# Single and paired edits in a minibinder against a soybean TF-B3 domain protein

The target is a TF-B3 domain-containing protein from Glycine subgen. Soja.

Target sequence: MPPLEQQTCGRPVPRLTTRKYVWTTEVTQSMLGASYPLVLPTSVGPYVHACAQHMTILRKHAPALQWNVIVNGEKYITRPWYQFLVDSDFIHGDEISFYFRSYDKVWEMVIRRQKDWEDTDSD

Starting binder sequence: QSFEELFREHLRMLMRIQREYDAEVEREGGPSRETRRKHNRRRDDFVDEFARRNPAFREWLERQ

The two are predicted to dock like this:
């Protein structure tokens, strides 16, 4: 069979621009120690409103997460955040980036583990 | 001071720390590595100090 590389011109490439980057959280030592609240940046507010304070978060190779955002002046998440970190064996220095898809109001999560990050951060 | 009042104070301080970081990130056009590290140290230092001053609060939080 000939290679199919030239046929890729006819197939749509998945568009990363169909999701909008919202924010990144770095896992810190204190987050791993107890169920402290995760305070969301102010810029996240419109997206929390768009999903009616319920985040359905798609993950690569794992079931989606369902998190409710507590709104009391500011926006934060409590026990589900800590439990997620523990269940997924995060360590200090790992990063989690959140994206939002406006068309279906679903979030996507991208994880960068510190061990993988070391190859890209030479400074 | 009840644990709920302590939680609100803890949360208020975390929110202040976050707002200051967000403003710094905006002024820089995005988080630099140094600004991110400074923020993470500041947050963790606060969390550790608050827990040290209020040891029953950490135990209460762990049970929630």
């Amino acid at each position: 069979m000939p290679p199919l590389e030239q046929q890729t011109c006819g197939r749509p490439v998945p568009r990363l621009t169909t999701r909008k980057y919202v924010w990144t959280t770095e896992v810190t030592q204190s987050m791993l120690g107890a169920s402290y609240p995760l305070v969301l940046p102010t810029s996240v507010g419109p997206y929390v409103h768009a999903c009616a304070q319920h985040m359905t978060i798609l993950r690569k190779h794992a079931p989606a997460l369902q998190w409710n955002v507590i709104v009391n002046g500011e926006k934060y998440i409590t026990r589900p955040w800590y439990q997620f970190l523990v269940d997924s064996d995060f360590i200090h220095g790992d990063e989690i980036s959140f994206y939002f898809r406006s068309y279906d109001k679903v979030w996507e999560m991208v994880i960068r583990r510190q061990k993988d990050w070391e190859d890209t951060d030479s400074d | 001071q009840s644990f709920e009042e302590l939680f609100r104070e803890h949360l208020r301080m975390l929110m202040r720390i976050q707002r200051e970081y967000d403003a710094e990130v905006e002024r820089e056009g995005g988080p630099s590595r140094e600004t991110r590290r400074k923020h993470n140290r500041r947050r963790d230092d606060f969390v550790d100090e608050f827990a040290r001053r209020n040891p029953a609060f950490r135990e209460w939080l762990e049970r929630q």

All structures and binding changes here come from a computational model assessing predicted interfaces, and none is measured.

Variant 1. The edit Asp44→Thr is predicted to be strongly affinity-reducing. In the starting design, the first parent, Asp44 on binder helix 2 hydrogen-bonds to the target's Thr28 and Ser30 and to the backbone of Gln29 and Ser30. With threonine, the model cannot place the binder reliably. A carboxylate can accept several hydrogen bonds at once, a role that a neutral, branched side chain probably cannot fill.

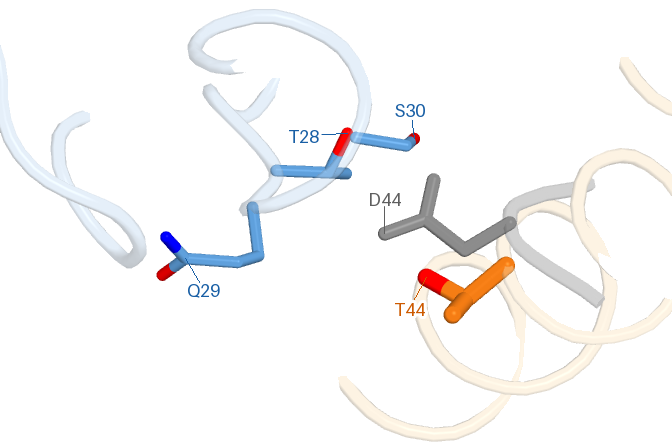
Asp44→Thr beside target Thr28, Gln29 and Ser30, with the old side chain in gray, the new one in orange and target residues in blue. Each close-up shows one of several predicted models, with close polar atoms joined by dashes; some don't hold up in repeat predictions, and the text doesn't count them.

Variant 2. Carrying Asn40→Leu, the modelled complex appears more stable than the parent. Asn40, on helix 2, hydrogen-bonds to target Glu26 and rests against Glu26 and Thr28. Leucine gives up the bond but touches both residues, which suggests that covering their carbon atoms is worth more here. Elsewhere, binder Arg43 gains a hydrogen bond to the backbone of target Pro37, and binder Leu14 loses contact with target Val39. This variant becomes the parent.

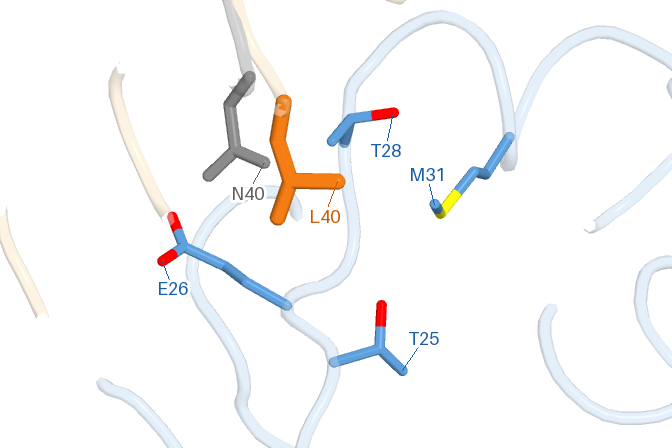
Asn40→Leu with target Thr25, Glu26, Thr28 and Met31.

Variant 3. Introducing Gln64→Glu greatly loosens the parent's predicted grip on the target. Gln64, the binder's last residue, only grazes target Arg79, and the variant has no dependable bound structure. An acid might seem a natural partner for arginine, so the contacts do not explain the loss. The parent is unchanged.

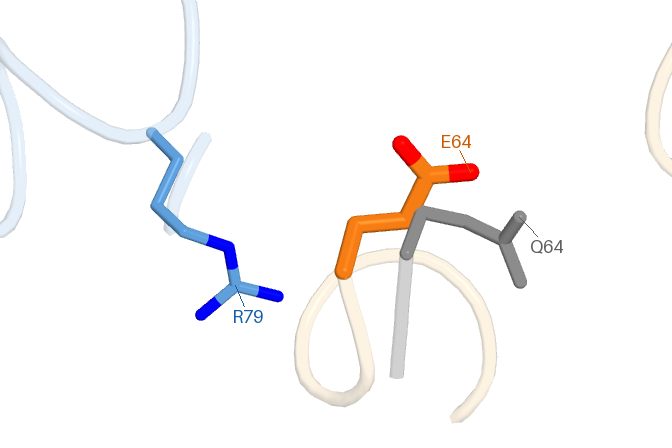
Gln64→Glu near target Arg79, overlaid on the parent's pose.

Variant 4. Taken on its own, Arg43→Gln appears to disfavor binding strongly in the model. Arg43 reaches from helix 2 to the backbone of target Pro37, whereas glutamine makes no lasting contact with the target. The shorter side chain is probably unable to deliver a hydrogen bond that far. Binder Leu14 regains target Val39, while binder Met15 loses target Tyr76. Arg43 stays.

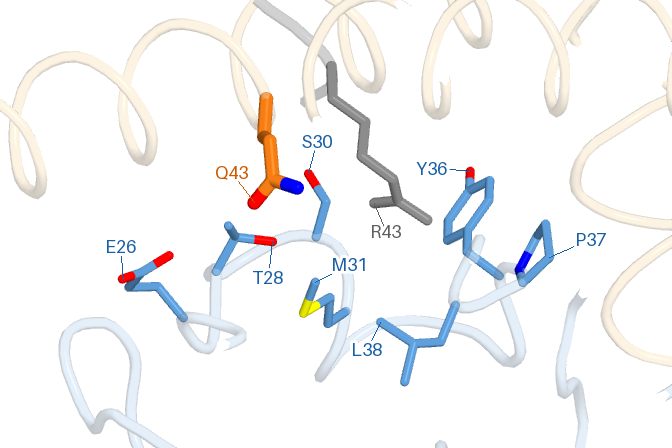
Arg43→Gln with target residues including Ser30, Tyr36, Pro37 and Leu38.

Variant 5. After Leu61→Val, the binder is expected to show a large loss in affinity relative to the parent. Leu61, on helix 3, lies against target Ser35 and Tyr36. With valine, the binding mode becomes uncertain. Valine is one carbon shorter and less suited to helices, so it may both fall short of this loop and unsettle helix 3. Leu61 is retained.

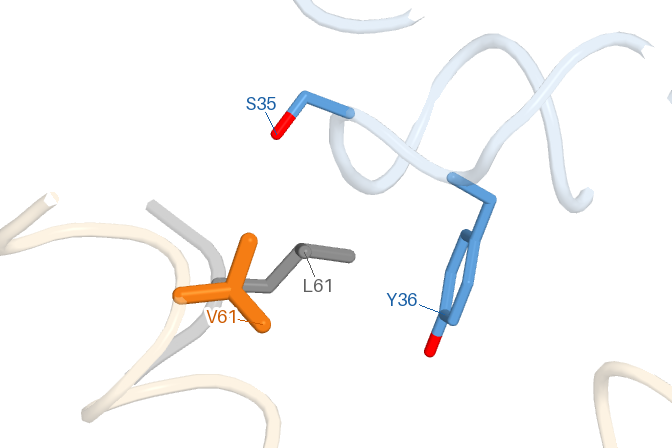
Leu61→Val beside target Ser35 and Tyr36, overlaid on the parent's pose.

Variant 6. The predicted effect of Phe57→Leu on binding, judged against the parent, is a large reduction. Phe57, also on helix 3, makes only glancing contact with target Tyr36, yet the variant yields no trustworthy complex. So small a contact hardly accounts for the result. The ring may instead support the packing of the binder's own helices, and it is kept.

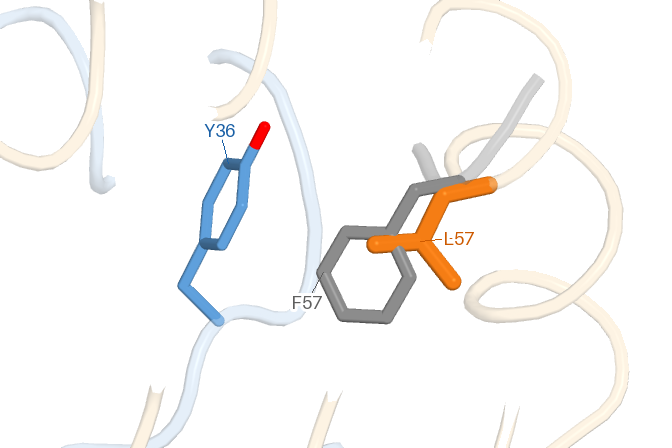
Phe57→Leu near target Tyr36, overlaid on the parent's pose.

Variant 7. The model classes Leu14→Ile as strongly affinity-reducing. Leu14, on helix 1, sits against target Pro37, and the isoleucine variant cannot be positioned with confidence. The two residues are alike in size and hydrophobicity, so shape is the likely cause: isoleucine branches next to the backbone and fills space differently. The edit is dropped.

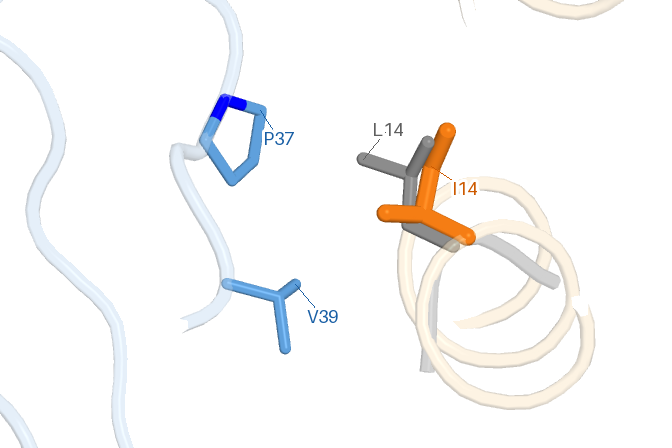
Leu14→Ile with target Pro37 and Val39, overlaid on the parent's pose.

Variant 8. With Arg19→Gln, the predicted complex appears about as stable as the parent. Arg19, on helix 1, forms a salt bridge with target Glu74, while glutamine has no consistent partner on the target. The backbone of binder Glu62 also loses its hydrogen bond to target Arg79. The salt bridge seems to contribute little, as is common for ion pairs exposed to water. The parent stays as it is.

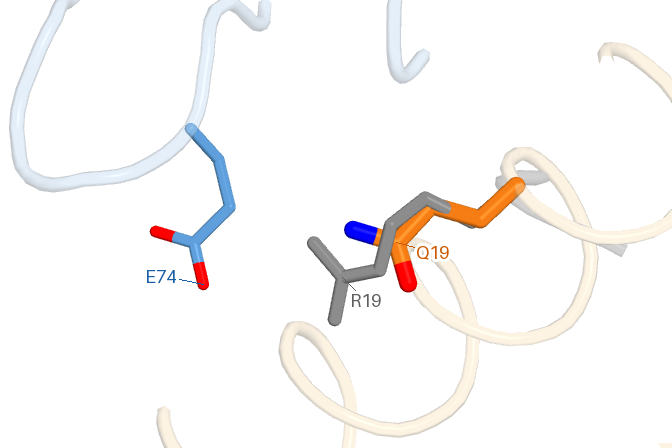
Arg19→Gln near target Glu74.

Variant 9. Grafting Leu11→Asn/Gln18→Glu onto the parent sharply weakens its modelled hold on the target. Both positions are on helix 1, where Leu11 contacts target Pro37 and Tyr76, and Gln18 contacts target Val39 and Pro41. No reliable arrangement emerges for the variant. A polar amide and a negative charge both seem poor matches for this largely nonpolar surface, but their effects cannot be separated. Neither edit is kept.

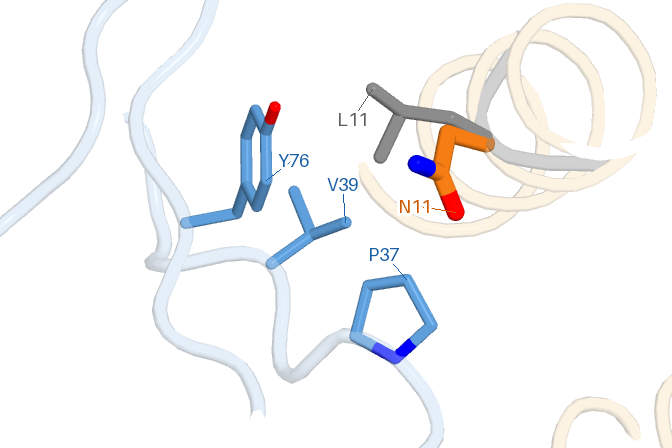
Leu11→Asn with target Pro37, Val39 and Tyr76, overlaid on the parent's pose.

Variant 10. Taken together, Glu62→Asp/Arg63→Gln appear to favor binding in the model. Near the end of helix 3, Asp62 does what Glu62 did: it touches target Ala34, hydrogen-bonds to the backbone of Ser35, and bonds through its own backbone to Arg79. Gln63, like Arg63, merely brushes target Arg79. These unchanged contacts do not explain the gain, and this variant alone cannot assign it to either edit. Both pass into the new parent.

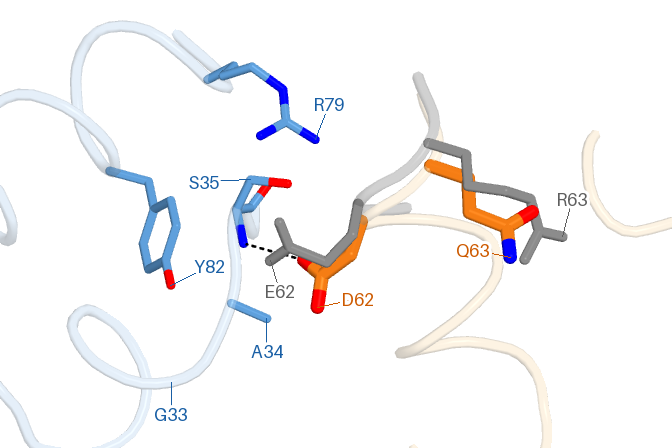
Glu62→Asp/Arg63→Gln with target residues including Ala34, Ser35 and Arg79.

Variant 11. Following Asp44→Tyr/Phe57→Val, the binder is predicted to lose much of the parent's affinity. Asp44 holds the hydrogen-bond network at target Thr28, Gln29 and Ser30, and Phe57 lightly touches target Tyr36. The model finds no convincing placement for the variant. Tyrosine is bulky and lacks the carboxylate, while valine removes the ring at 57. Given variants 1 and 6, either edit could be responsible, and both are discarded.

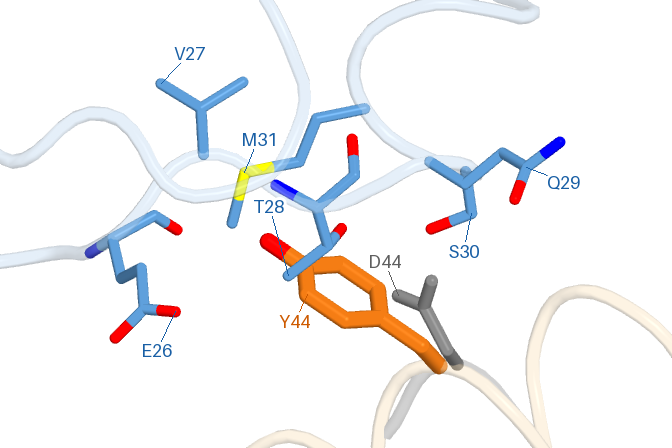
Asp44→Tyr with target residues including Thr28, Gln29 and Ser30, overlaid on the parent's pose.

Variant 12. Judged against the parent, the computed effect of His10→Gln/Leu40→Asn is a reduction in binding. His10, on helix 1, contacts target Tyr36 and Pro37, but glutamine keeps only Tyr36. Asn40 recovers its hydrogen bond to target Glu26 and still touches Thr28, but no longer packs against Glu26. Binder Arg33 loses target Glu95 and Trp117, and binder Arg36 loses target Thr24, while the backbone of binder Gln64 gains a bond to target Arg79. The result agrees with the preference for leucine in variant 2, though the share due to position 10 is unknown. The parent stands.

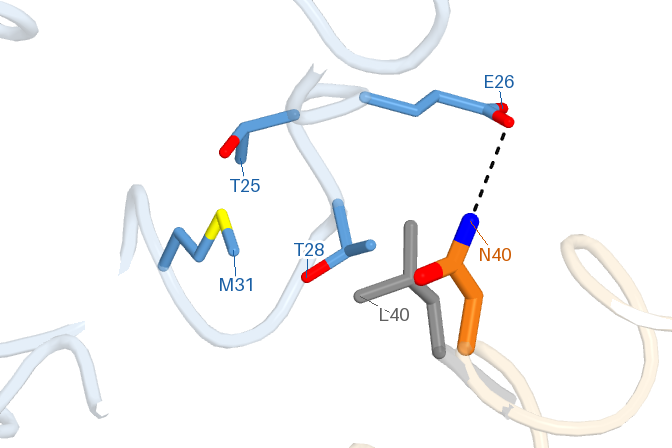
Leu40→Asn with target Thr25, Glu26, Thr28 and Met31.

Variant 13. The reversion Gln63→Arg is predicted to be affinity-neutral. Either residue at this helix 3 position only skims target Arg79. Because restoring arginine costs about nothing, the gain in variant 10 probably comes from Asp62, whose shorter side chain may make the same contacts with less flexibility to lose. The parent keeps Gln63.

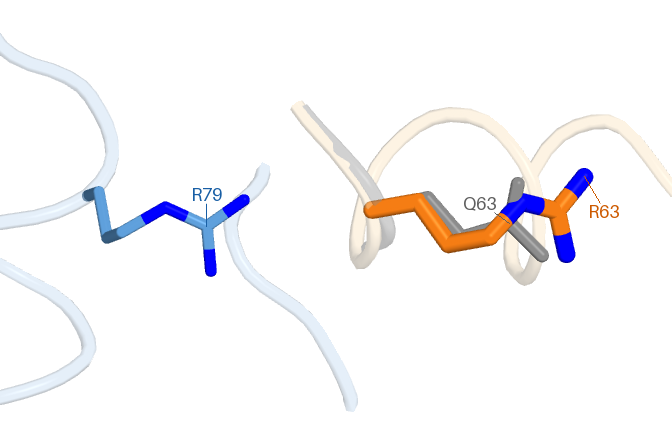
Gln63→Arg near target Arg79.

Variant 14. Carrying Asp62→Ala, the complex appears less stable than the parent in the model. Alanine preserves the backbone hydrogen bond to target Arg79, which needs no particular side chain. It loses the contact with target Ala34 and the bond to the Ser35 backbone, and binder Arg58 also parts from Ala34. The carboxylate thus seems to help fasten helix 3 to this target loop, and Asp62 remains.

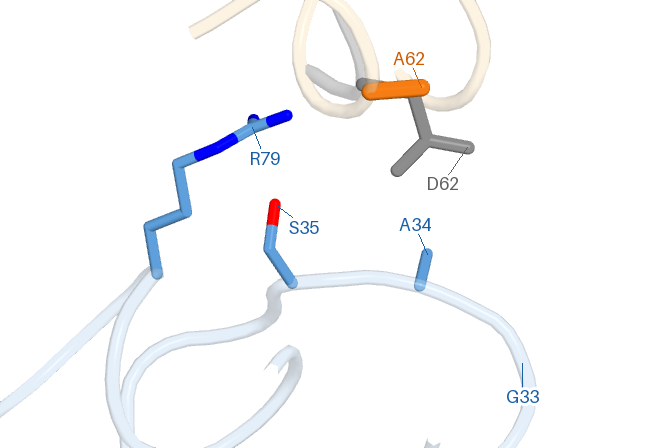
Asp62→Ala with target Gly33, Ala34, Ser35 and Arg79.

Variant 15. Placing Arg36→Lys in the parent markedly loosens its predicted grip. Arg36, on helix 2, lies against target Thr24 and forms a salt bridge with Glu95. The lysine variant has no well-defined bound position. Since the charge is conserved, the site probably depends on arginine's reach or on its flat guanidinium group, which can donate several hydrogen bonds. Arg36 is kept.

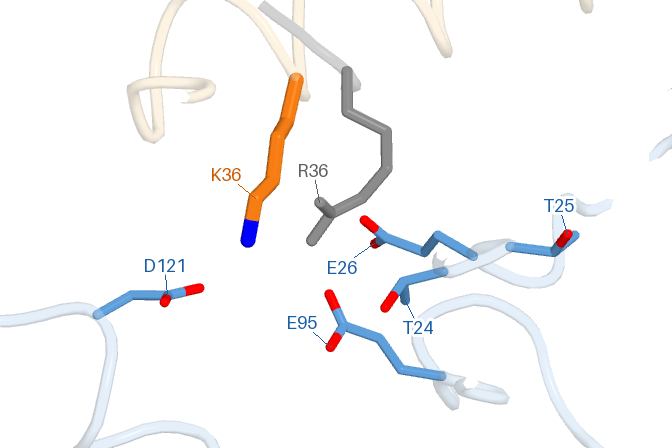
Arg36→Lys with target residues including Thr24, Glu26 and Glu95.

Variant 16. On its own, Arg19→Lys appears to be binding-neutral in the model. Lysine still touches target Glu74 but does not form arginine's salt bridge. The same exchange is costly at binder position 36, so its effect evidently depends on the site. As in variant 8, this ion pair looks dispensable, and the parent is unchanged.

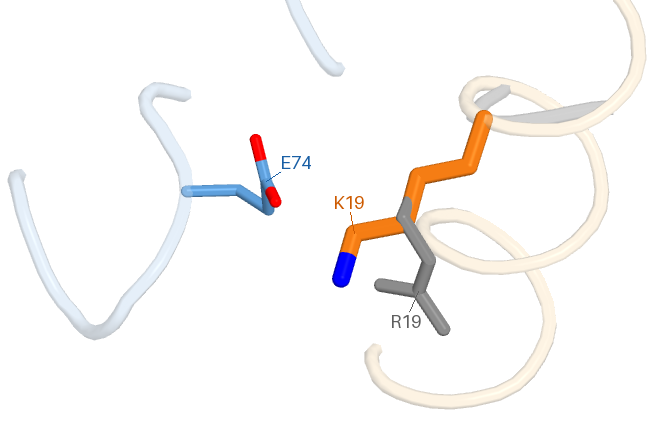
Arg19→Lys near target Glu74.

Variant 17. After Gln18→Trp, the expected affinity falls far below that of the parent. Gln18 fits against target Val39, Leu40 and Pro41, and with tryptophan the model does not settle on a credible complex. Although this surface is nonpolar, the large, rigid indole may simply lack room between helix 1 and the target. Gln18 stays.

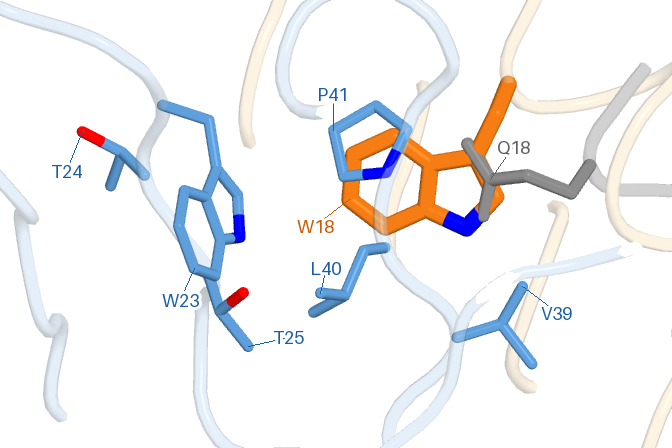
Gln18→Trp with target residues including Val39, Leu40 and Pro41, overlaid on the parent's pose.

Variant 18. The predicted effect of Met15→Val, relative to the parent, is an improvement. Met15, on helix 1, contacts target Val39, Glu74 and Tyr76, and valine keeps only the first two. The contacts alone therefore do not explain the gain. A compact side chain may fit more easily, with less freedom to lose on binding than methionine. The edit is carried forward.

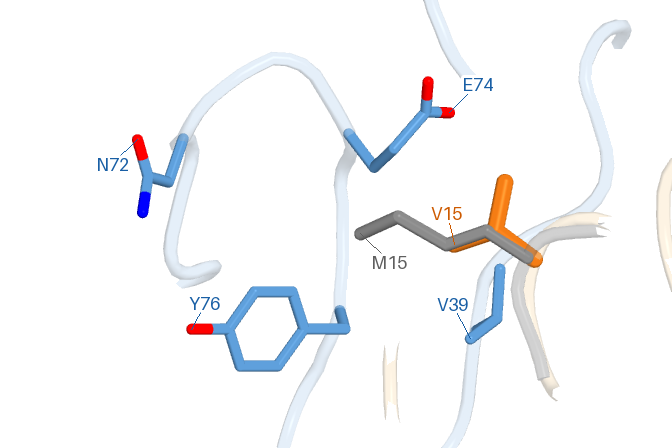
Met15→Val with target Val39, Asn72, Glu74 and Tyr76.

Variant 18 is the best design overall. It differs from the start by Met15→Val/Asn40→Leu/Glu62→Asp/Arg63→Gln, has a confidently modelled interface, and is predicted to bind far better than the starting design.

Final binder sequence: QSFEELFREHLRMLVRIQREYDAEVEREGGPSRETRRKHLRRRDDFVDEFARRNPAFREWLDQQ

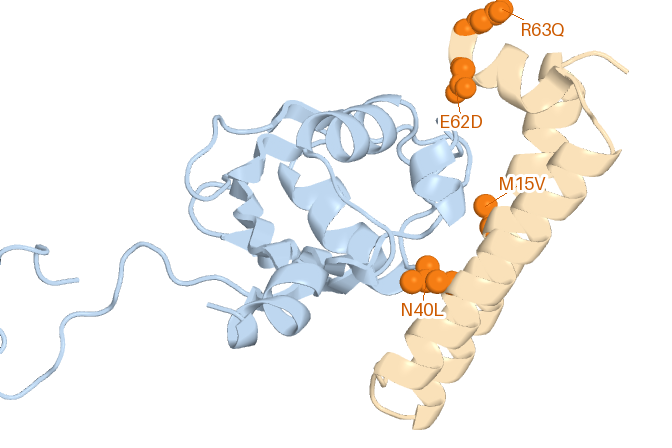
The final complex, with the target in pale blue, the binder in pale orange and the side chains that differ from the start as orange spheres.

The predictions favor a binder that meets this target with all three helices. On helix 1, Phe7, His10, Leu11, Leu14, Val15 and Gln18 cover the largely nonpolar surface around target Tyr36, Pro37, Val39, Pro41 and Tyr76. Fit appears to matter here, with leucine preferred to isoleucine at 14, valine to methionine at 15, and glutamine to tryptophan at 18. Phe7 and Asp22, which hydrogen-bonds to target Thr42, are untested, and positions 10 and 11 change only in paired edits.

On helix 2, the predictions favor aspartate at 44 for the hydrogen bonds to target Thr28, Gln29 and Ser30, and leucine at 40 against target Glu26 and Thr28. They favor arginine at 36 for target Glu95 and at 43 for the target's Pro37 backbone. Binder Arg33 and Arg37, both untested, add salt bridges to target Glu95 and Glu26. On helix 3, the preferred residues are phenylalanine at 57, leucine at 61 against target Ser35 and Tyr36, and a short acid at 62 beside target Ala34 and Ser35.

Binder positions 19 and 63 tolerate the polar replacements tried. The predictions argue against replacing Asp44, shortening Arg36, Arg43 or Leu61, removing the ring at 57, putting glutamate at 64, or making 11 polar and 18 acidic together. Even conservative exchanges can carry a large predicted cost against this target.